Researcher: The target is a four helix bundle protein from Weeksellaceae: MNKIKINLDKSNLNAIVYILMNFEIPVEASNFAFKALLSICEDVCIKLEKKAITERKNTKNFNISLKYFEAFALENVLRLFLDQNNEEHYILNSARLVANQINAKL

The starting nanobody, numbered sequentially, is: QVQLVETGGGLVQTGGSLRLSCKASGRTSSINSIGWFRQAPGKERDFVAKIKWVTGTTTYADSVKGRFTISRDNASNMVYLLMNNLKPEDTAVYYCAAAKRLAYDSNGPENFAYWGQGTQVTVSS

Where do they meet?

Modeller: CDR3 lies against the target's helical L20, M21, L38, C41 and C45 and the loop around I25. Binder lysines and an arginine pair with target E24, E42 and E49. All structures and binding changes here are computed, not measured. Each mutant is compared with the reference, the best design so far.

Researcher: Would S29→N/A103→Y mature affinity?

Modeller: No, predicted affinity erodes. In CDR1, S29 only grazes target M21 and E49, while A103 in CDR3 makes a backbone hydrogen bond with target I25. The mutant has no reliable pose; tyrosine may crowd that pairing.

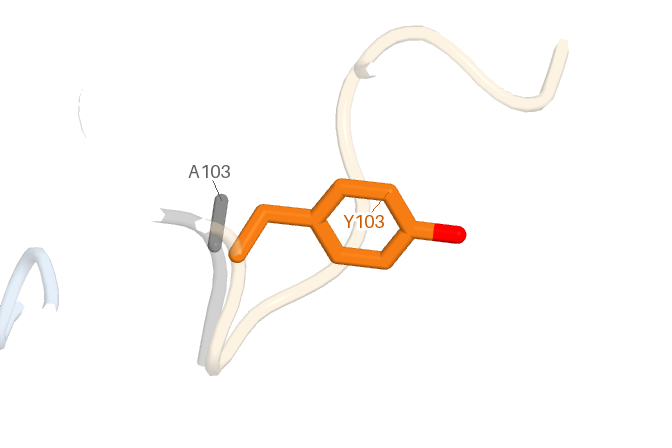
A103→Y, with no target residue near enough to draw; close-ups show old side chains gray, new ones orange and target residues blue. Here and below, any dashes link polar atoms that lie close in one sampled model; a bond that most other predictions lack is treated as absent in the text.

Researcher: Say we engineer R101→N/Y104→K into CDR3. Gain, loss or no real change?

Modeller: A predicted loss. R101 touches target M21 and C45 and pairs with E49; Y104 rests on target I25, V27, S30 and L38. No dependable pose emerges, perhaps because lysine suits that largely nonpolar patch poorly.

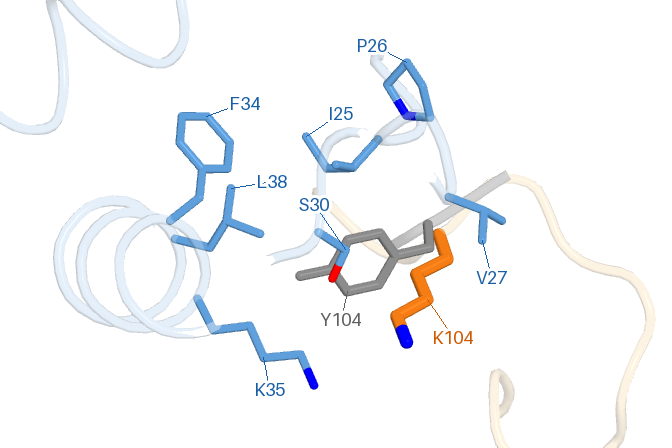
Y104→K beside target I25, V27, S30 and L38.

Researcher: Does T55→D/S106→N reduce affinity?

Modeller: No, predicted affinity increases, and this becomes the reference. Old and new residues alike only brush the target, position 55 in CDR2 at Y18 and N22, position 106 in CDR3 at V27. Nearby contacts come and go without explaining the gain.

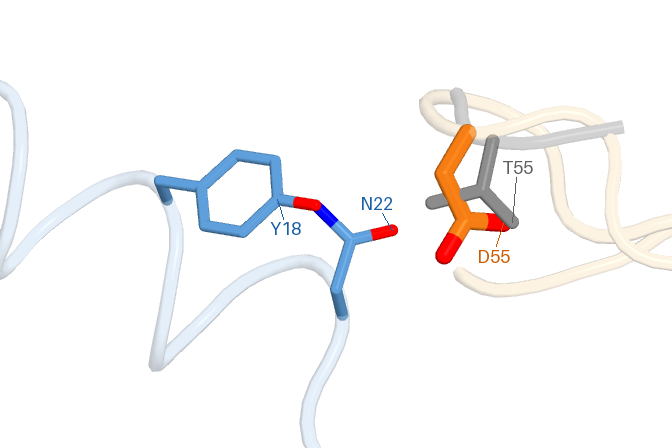
T55→D beside target Y18 and N22.

Researcher: Is K100→R/A103→G affinity-maturing?

Modeller: No, computed affinity erodes sharply, and the pose becomes uncertain. Arginine keeps the charge K100 offers target E42, but glycine could loosen the backbone that pairs with target I25.

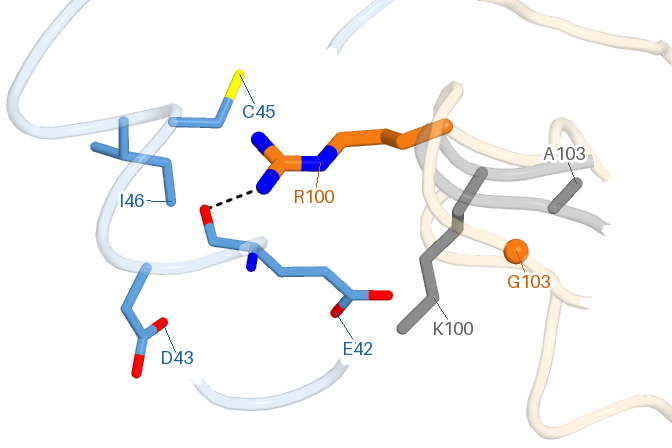
K100→R/A103→G, with target E42, D43, C45 and I46.

Researcher: D105→I in CDR3: gain, loss or neither?

Modeller: A modelled loss. Isoleucine removes a negative charge near target E28, touches E24 and keeps the backbone bond to I25. However, it gives up aspartate's packing on I25 and P26 and its hydrogen bond to V27's backbone, which may cost more here.

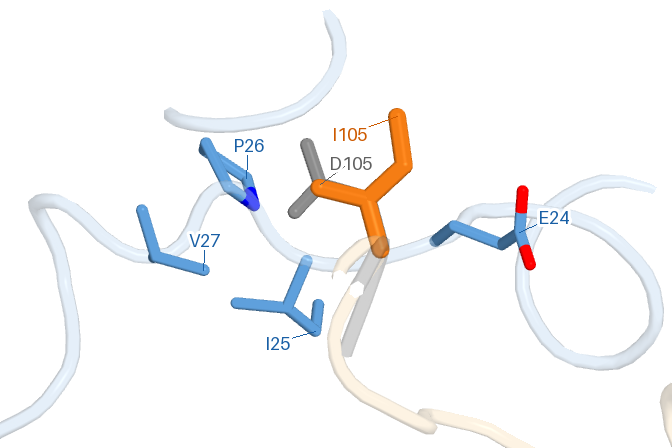
D105→I beside target E24 through V27.

Researcher: Does S33→K in CDR1 lower affinity?

Modeller: No, predicted affinity rises, making this the reference. Serine has no stable contact, whereas lysine forms a salt bridge with target E24, and binder K52 bridges to it too. That acid seems to welcome more positive charge.

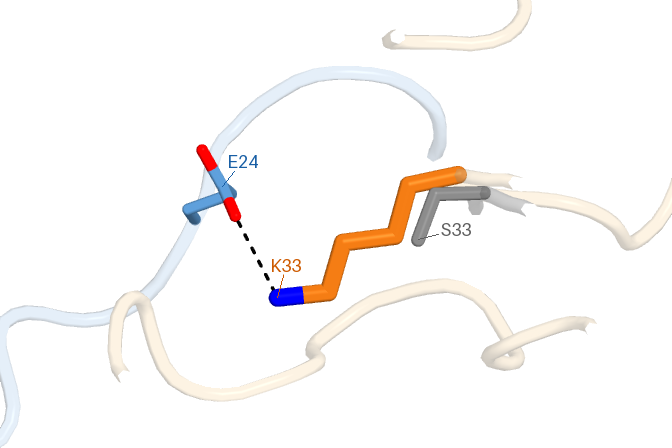
S33→K beside target E24.

Researcher: Would A103→L count as maturation?

Modeller: No, predicted affinity drops steeply, with no credible pose. This single mutation suggests that a bulky side chain disrupts the backbone pairing with target I25.

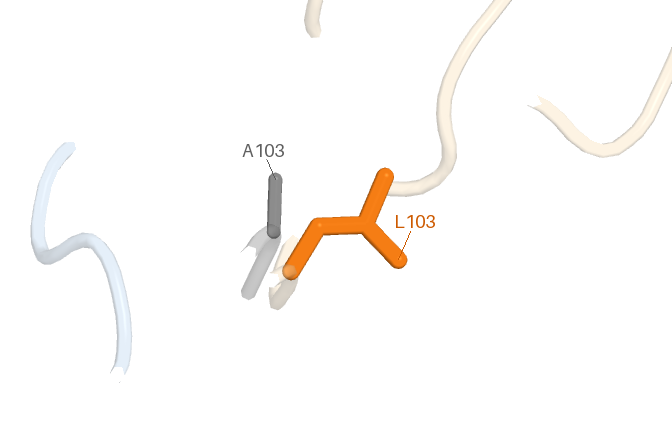
A103→L, with no target residue within drawing range.

Researcher: Say we introduce K52→H/N106→W. Which way does binding go?

Modeller: Toward a large predicted loss, without a settled pose. In CDR2, K52 bonds to target N22's backbone and pairs with E24, a job that shorter, mostly neutral histidine probably cannot do. Tryptophan also adds bulk where N106 meets target V27.

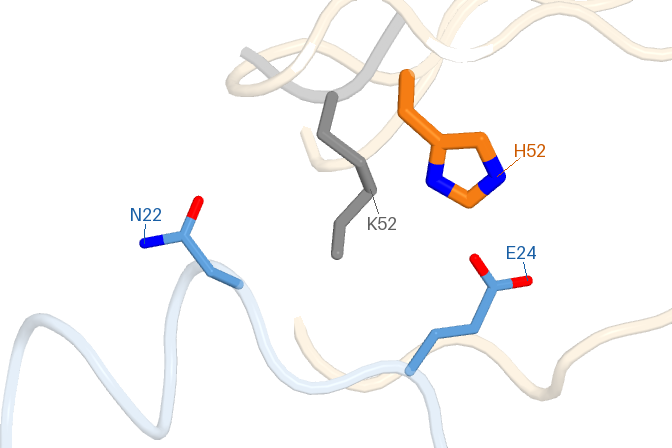
K52→H beside target N22 and E24.

Researcher: Does L102→E/D105→T weaken binding?

Modeller: Yes, severely in the prediction, which finds no trustworthy pose. L102 nestles among target L20, L38, C41, E42 and C45, so glutamate would bring charge into a mostly nonpolar spot beside another acid. Threonine may also disturb D105's loop contacts.

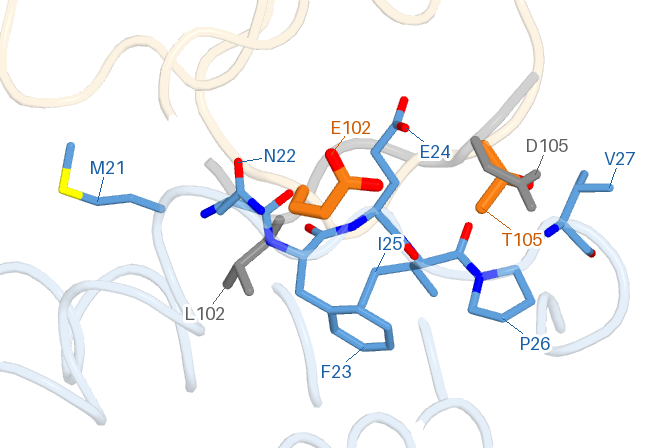
L102→E/D105→T laid onto the reference pose, with target M21 through V27.

Researcher: Would D55→M/Y104→F mature affinity?

Modeller: No, modelled affinity erodes. Phenylalanine keeps the packing on target I25, S30 and L38 and adds K35. Methionine loses the hydrogen bond D55 makes to target N22 in this reference, and binder N32 and K52 also lose contacts there. That polar network may be the cost.

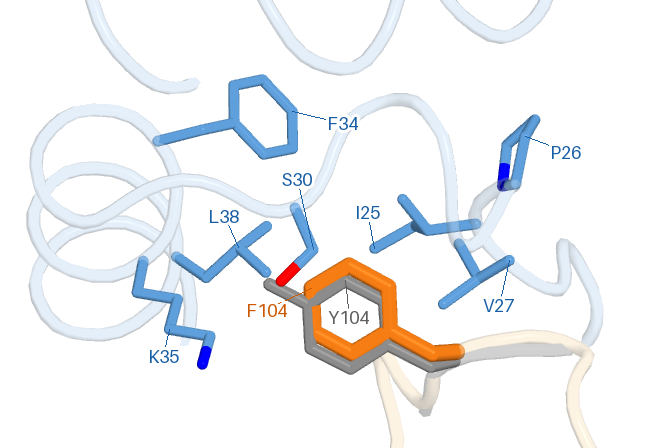
Y104→F beside target I25, S30, K35 and L38.

Researcher: With R101→P/D105→I, gain, loss or no change?

Modeller: A predicted gain, giving a new reference. Proline trades the salt bridge to target E49 for packing on M21, keeps C45 and may stiffen CDR3. Binder S30 now hydrogen-bonds to E49. I105 lies on target E24 and I25, keeping the backbone bond. D105→I alone fared worse before K33 arrived, so context seems to matter, but proline's contribution is not isolated.

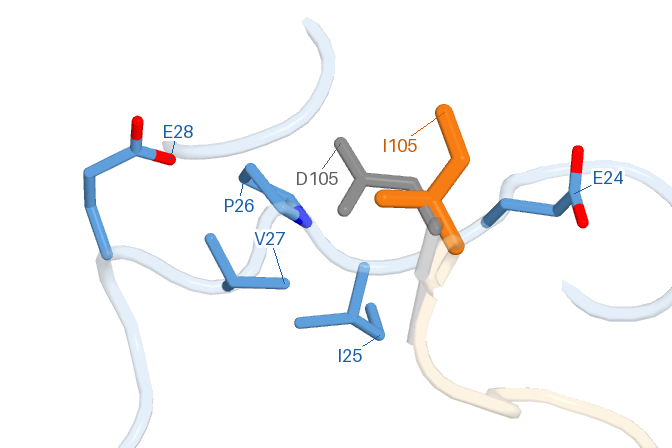
D105→I beside target E24 through E28.

Researcher: Does V54→I/K100→R reduce affinity?

Modeller: No, predicted affinity holds about steady, so the reference stays. In CDR2, isoleucine keeps target Y18 and exchanges N22 for M21. Arginine bridges to target E42, which K100 now scarcely reaches, but binder S30 loses E49. These changes may cancel.

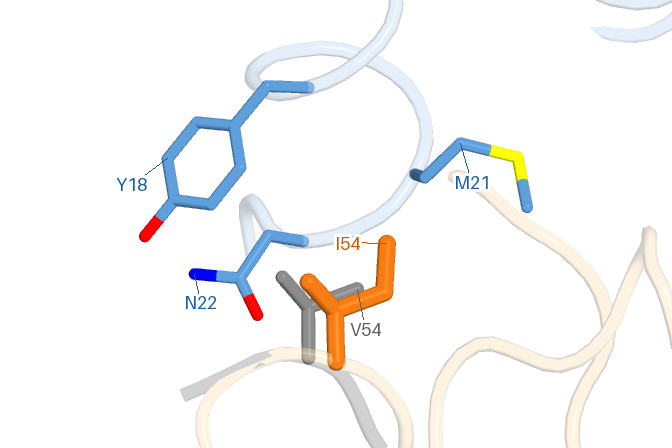
V54→I beside target Y18, M21 and N22.

Researcher: Is N32→Y/K50→R a maturing change?

Modeller: No, computed affinity falls heavily. N32 in CDR1 bonds to the backbone of target M21 and F23; tyrosine instead touches N22 and bonds to E24. In CDR2, arginine loses K50's salt bridge with E24, and K52 slips off target N22. Geometry apparently matters as well as charge.

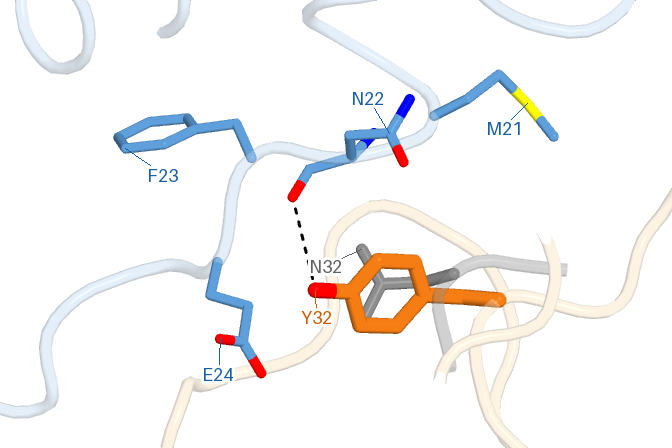
N32→Y beside target M21 through E24.

Researcher: Say we make P101→S/I105→K. Gain, loss or neither?

Modeller: A large predicted loss. Serine only skims target M21 and C45, where proline sits snugly. Lysine keeps the backbone bond to target I25 but not the packing, and forms no salt bridge with E24. Both changes shed nonpolar contact, a plausible cause.

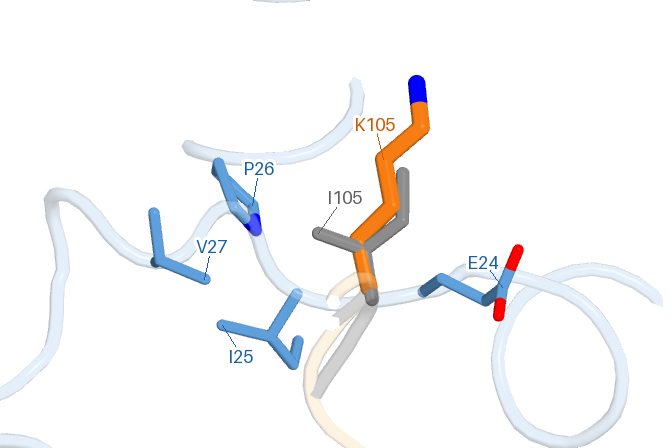
I105→K beside target E24 through V27.

Researcher: Does Y104→S/I105→F lower affinity?

Modeller: Yes, predicted affinity decreases greatly. Y104 now spans target I25, P26, V27, A29, S30, K35 and L38, and bonds to A29's backbone. Serine leaves that surface nearly bare, while phenylalanine loses isoleucine's packing on I25.

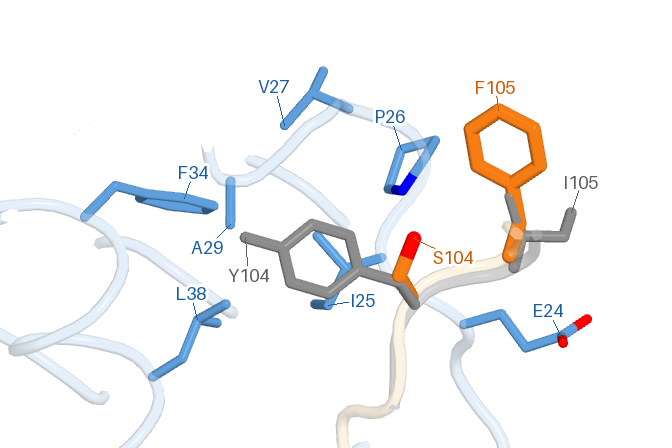
Y104→S/I105→F, with target E24 through V27, A29 and L38.

Researcher: Would I31→T/K52→F mature affinity?

Modeller: No, modelled affinity erodes badly. I31 in CDR1 has only a glancing contact with target M21 to lose. Phenylalanine touches target E24 but cannot replace K52's salt bridge or its bond to N22, and binder N32's backbone-directed bonds vanish too. Losing lysine is the likelier cause.

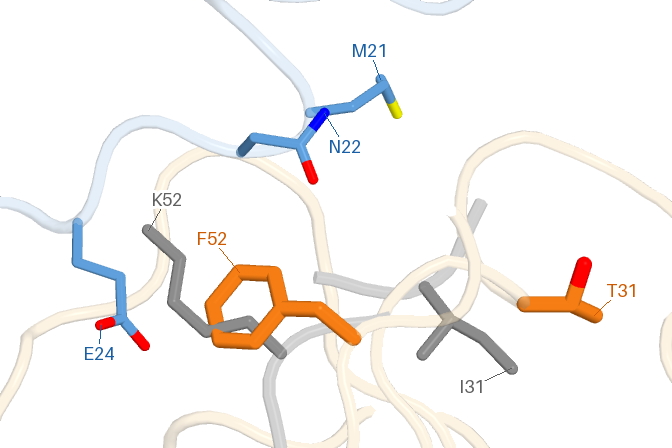
I31→T/K52→F, with target M21, N22 and E24.

Researcher: And Y104→V: gain, loss or no change?

Modeller: A large predicted loss. Valine retains only target V27 and S30 and cannot bond to A29. Being nonpolar seems insufficient without the ring's reach.

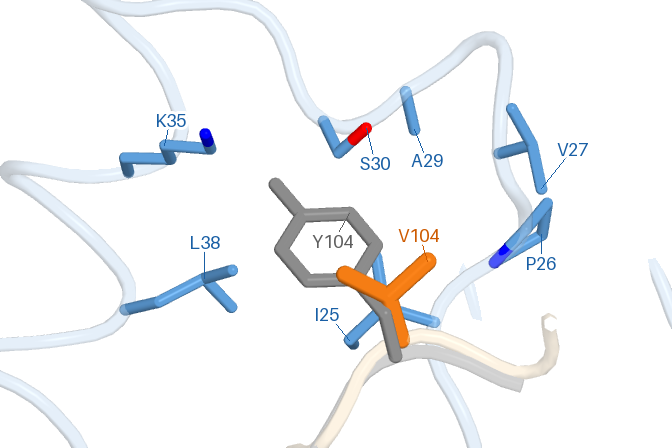
Y104→V beside target I25, V27, A29, S30 and L38.

Researcher: Does G56→R in CDR2 reduce affinity?

Modeller: No, predicted affinity is roughly unchanged, and the reference stands. Neither residue holds a target contact, so the added charge appears to have no partner.

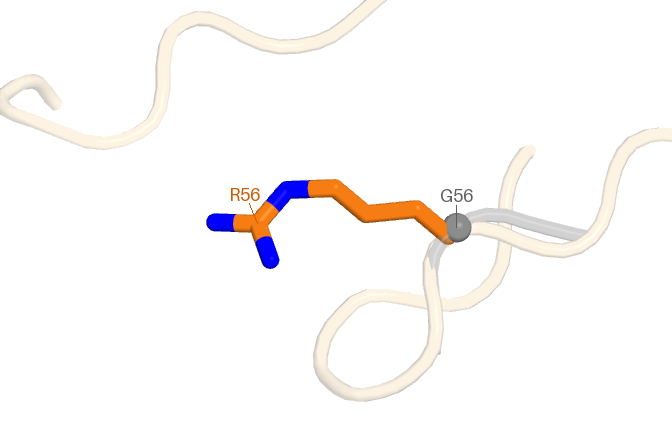
G56→R, with no target residue close enough to show.

Researcher: Which design is best overall?

Modeller: The one carrying S33→K/T55→D/R101→P/D105→I/S106→N, with a confidently modelled interface and predicted binding far better than the start: QVQLVETGGGLVQTGGSLRLSCKASGRTSSINKIGWFRQAPGKERDFVAKIKWVDGTTTYADSVKGRFTISRDNASNMVYLLMNNLKPEDTAVYYCAAAKPLAYINNGPENFAYWGQGTQVTVSS

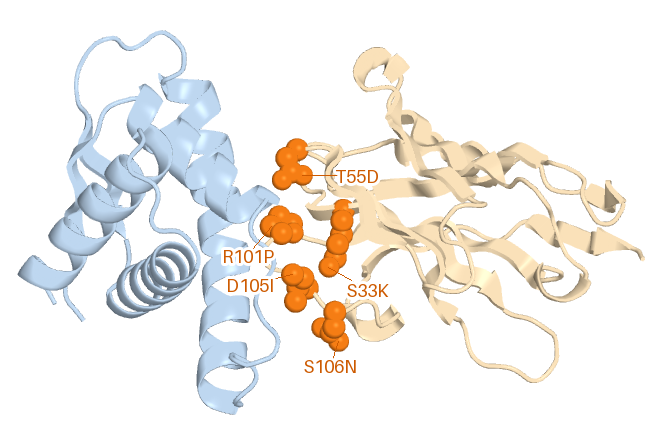
The final complex, target pale blue and binder pale orange, with changed side chains as orange spheres.

Researcher: What does this target want from a binder?

Modeller: The predictions favor a nonpolar CDR3 core: P101 on target M21 and C45, L102 on L20 and C41, and a large aromatic at 104 reaching from the loop to L38. Alanine suits 103, whose backbone pairs with target I25. So does the backbone at 105, where isoleucine is favored only in the design with P101 and K33.

Beside that core, they favor lysines at 33, 50 and 52 around target E24, with N32 and D55 hydrogen-bonding along target M21 to F23. They argue against bulk at 103, small or charged residues at 104, an acid at 102 and replacing K52, although several of these warnings rest on paired mutations.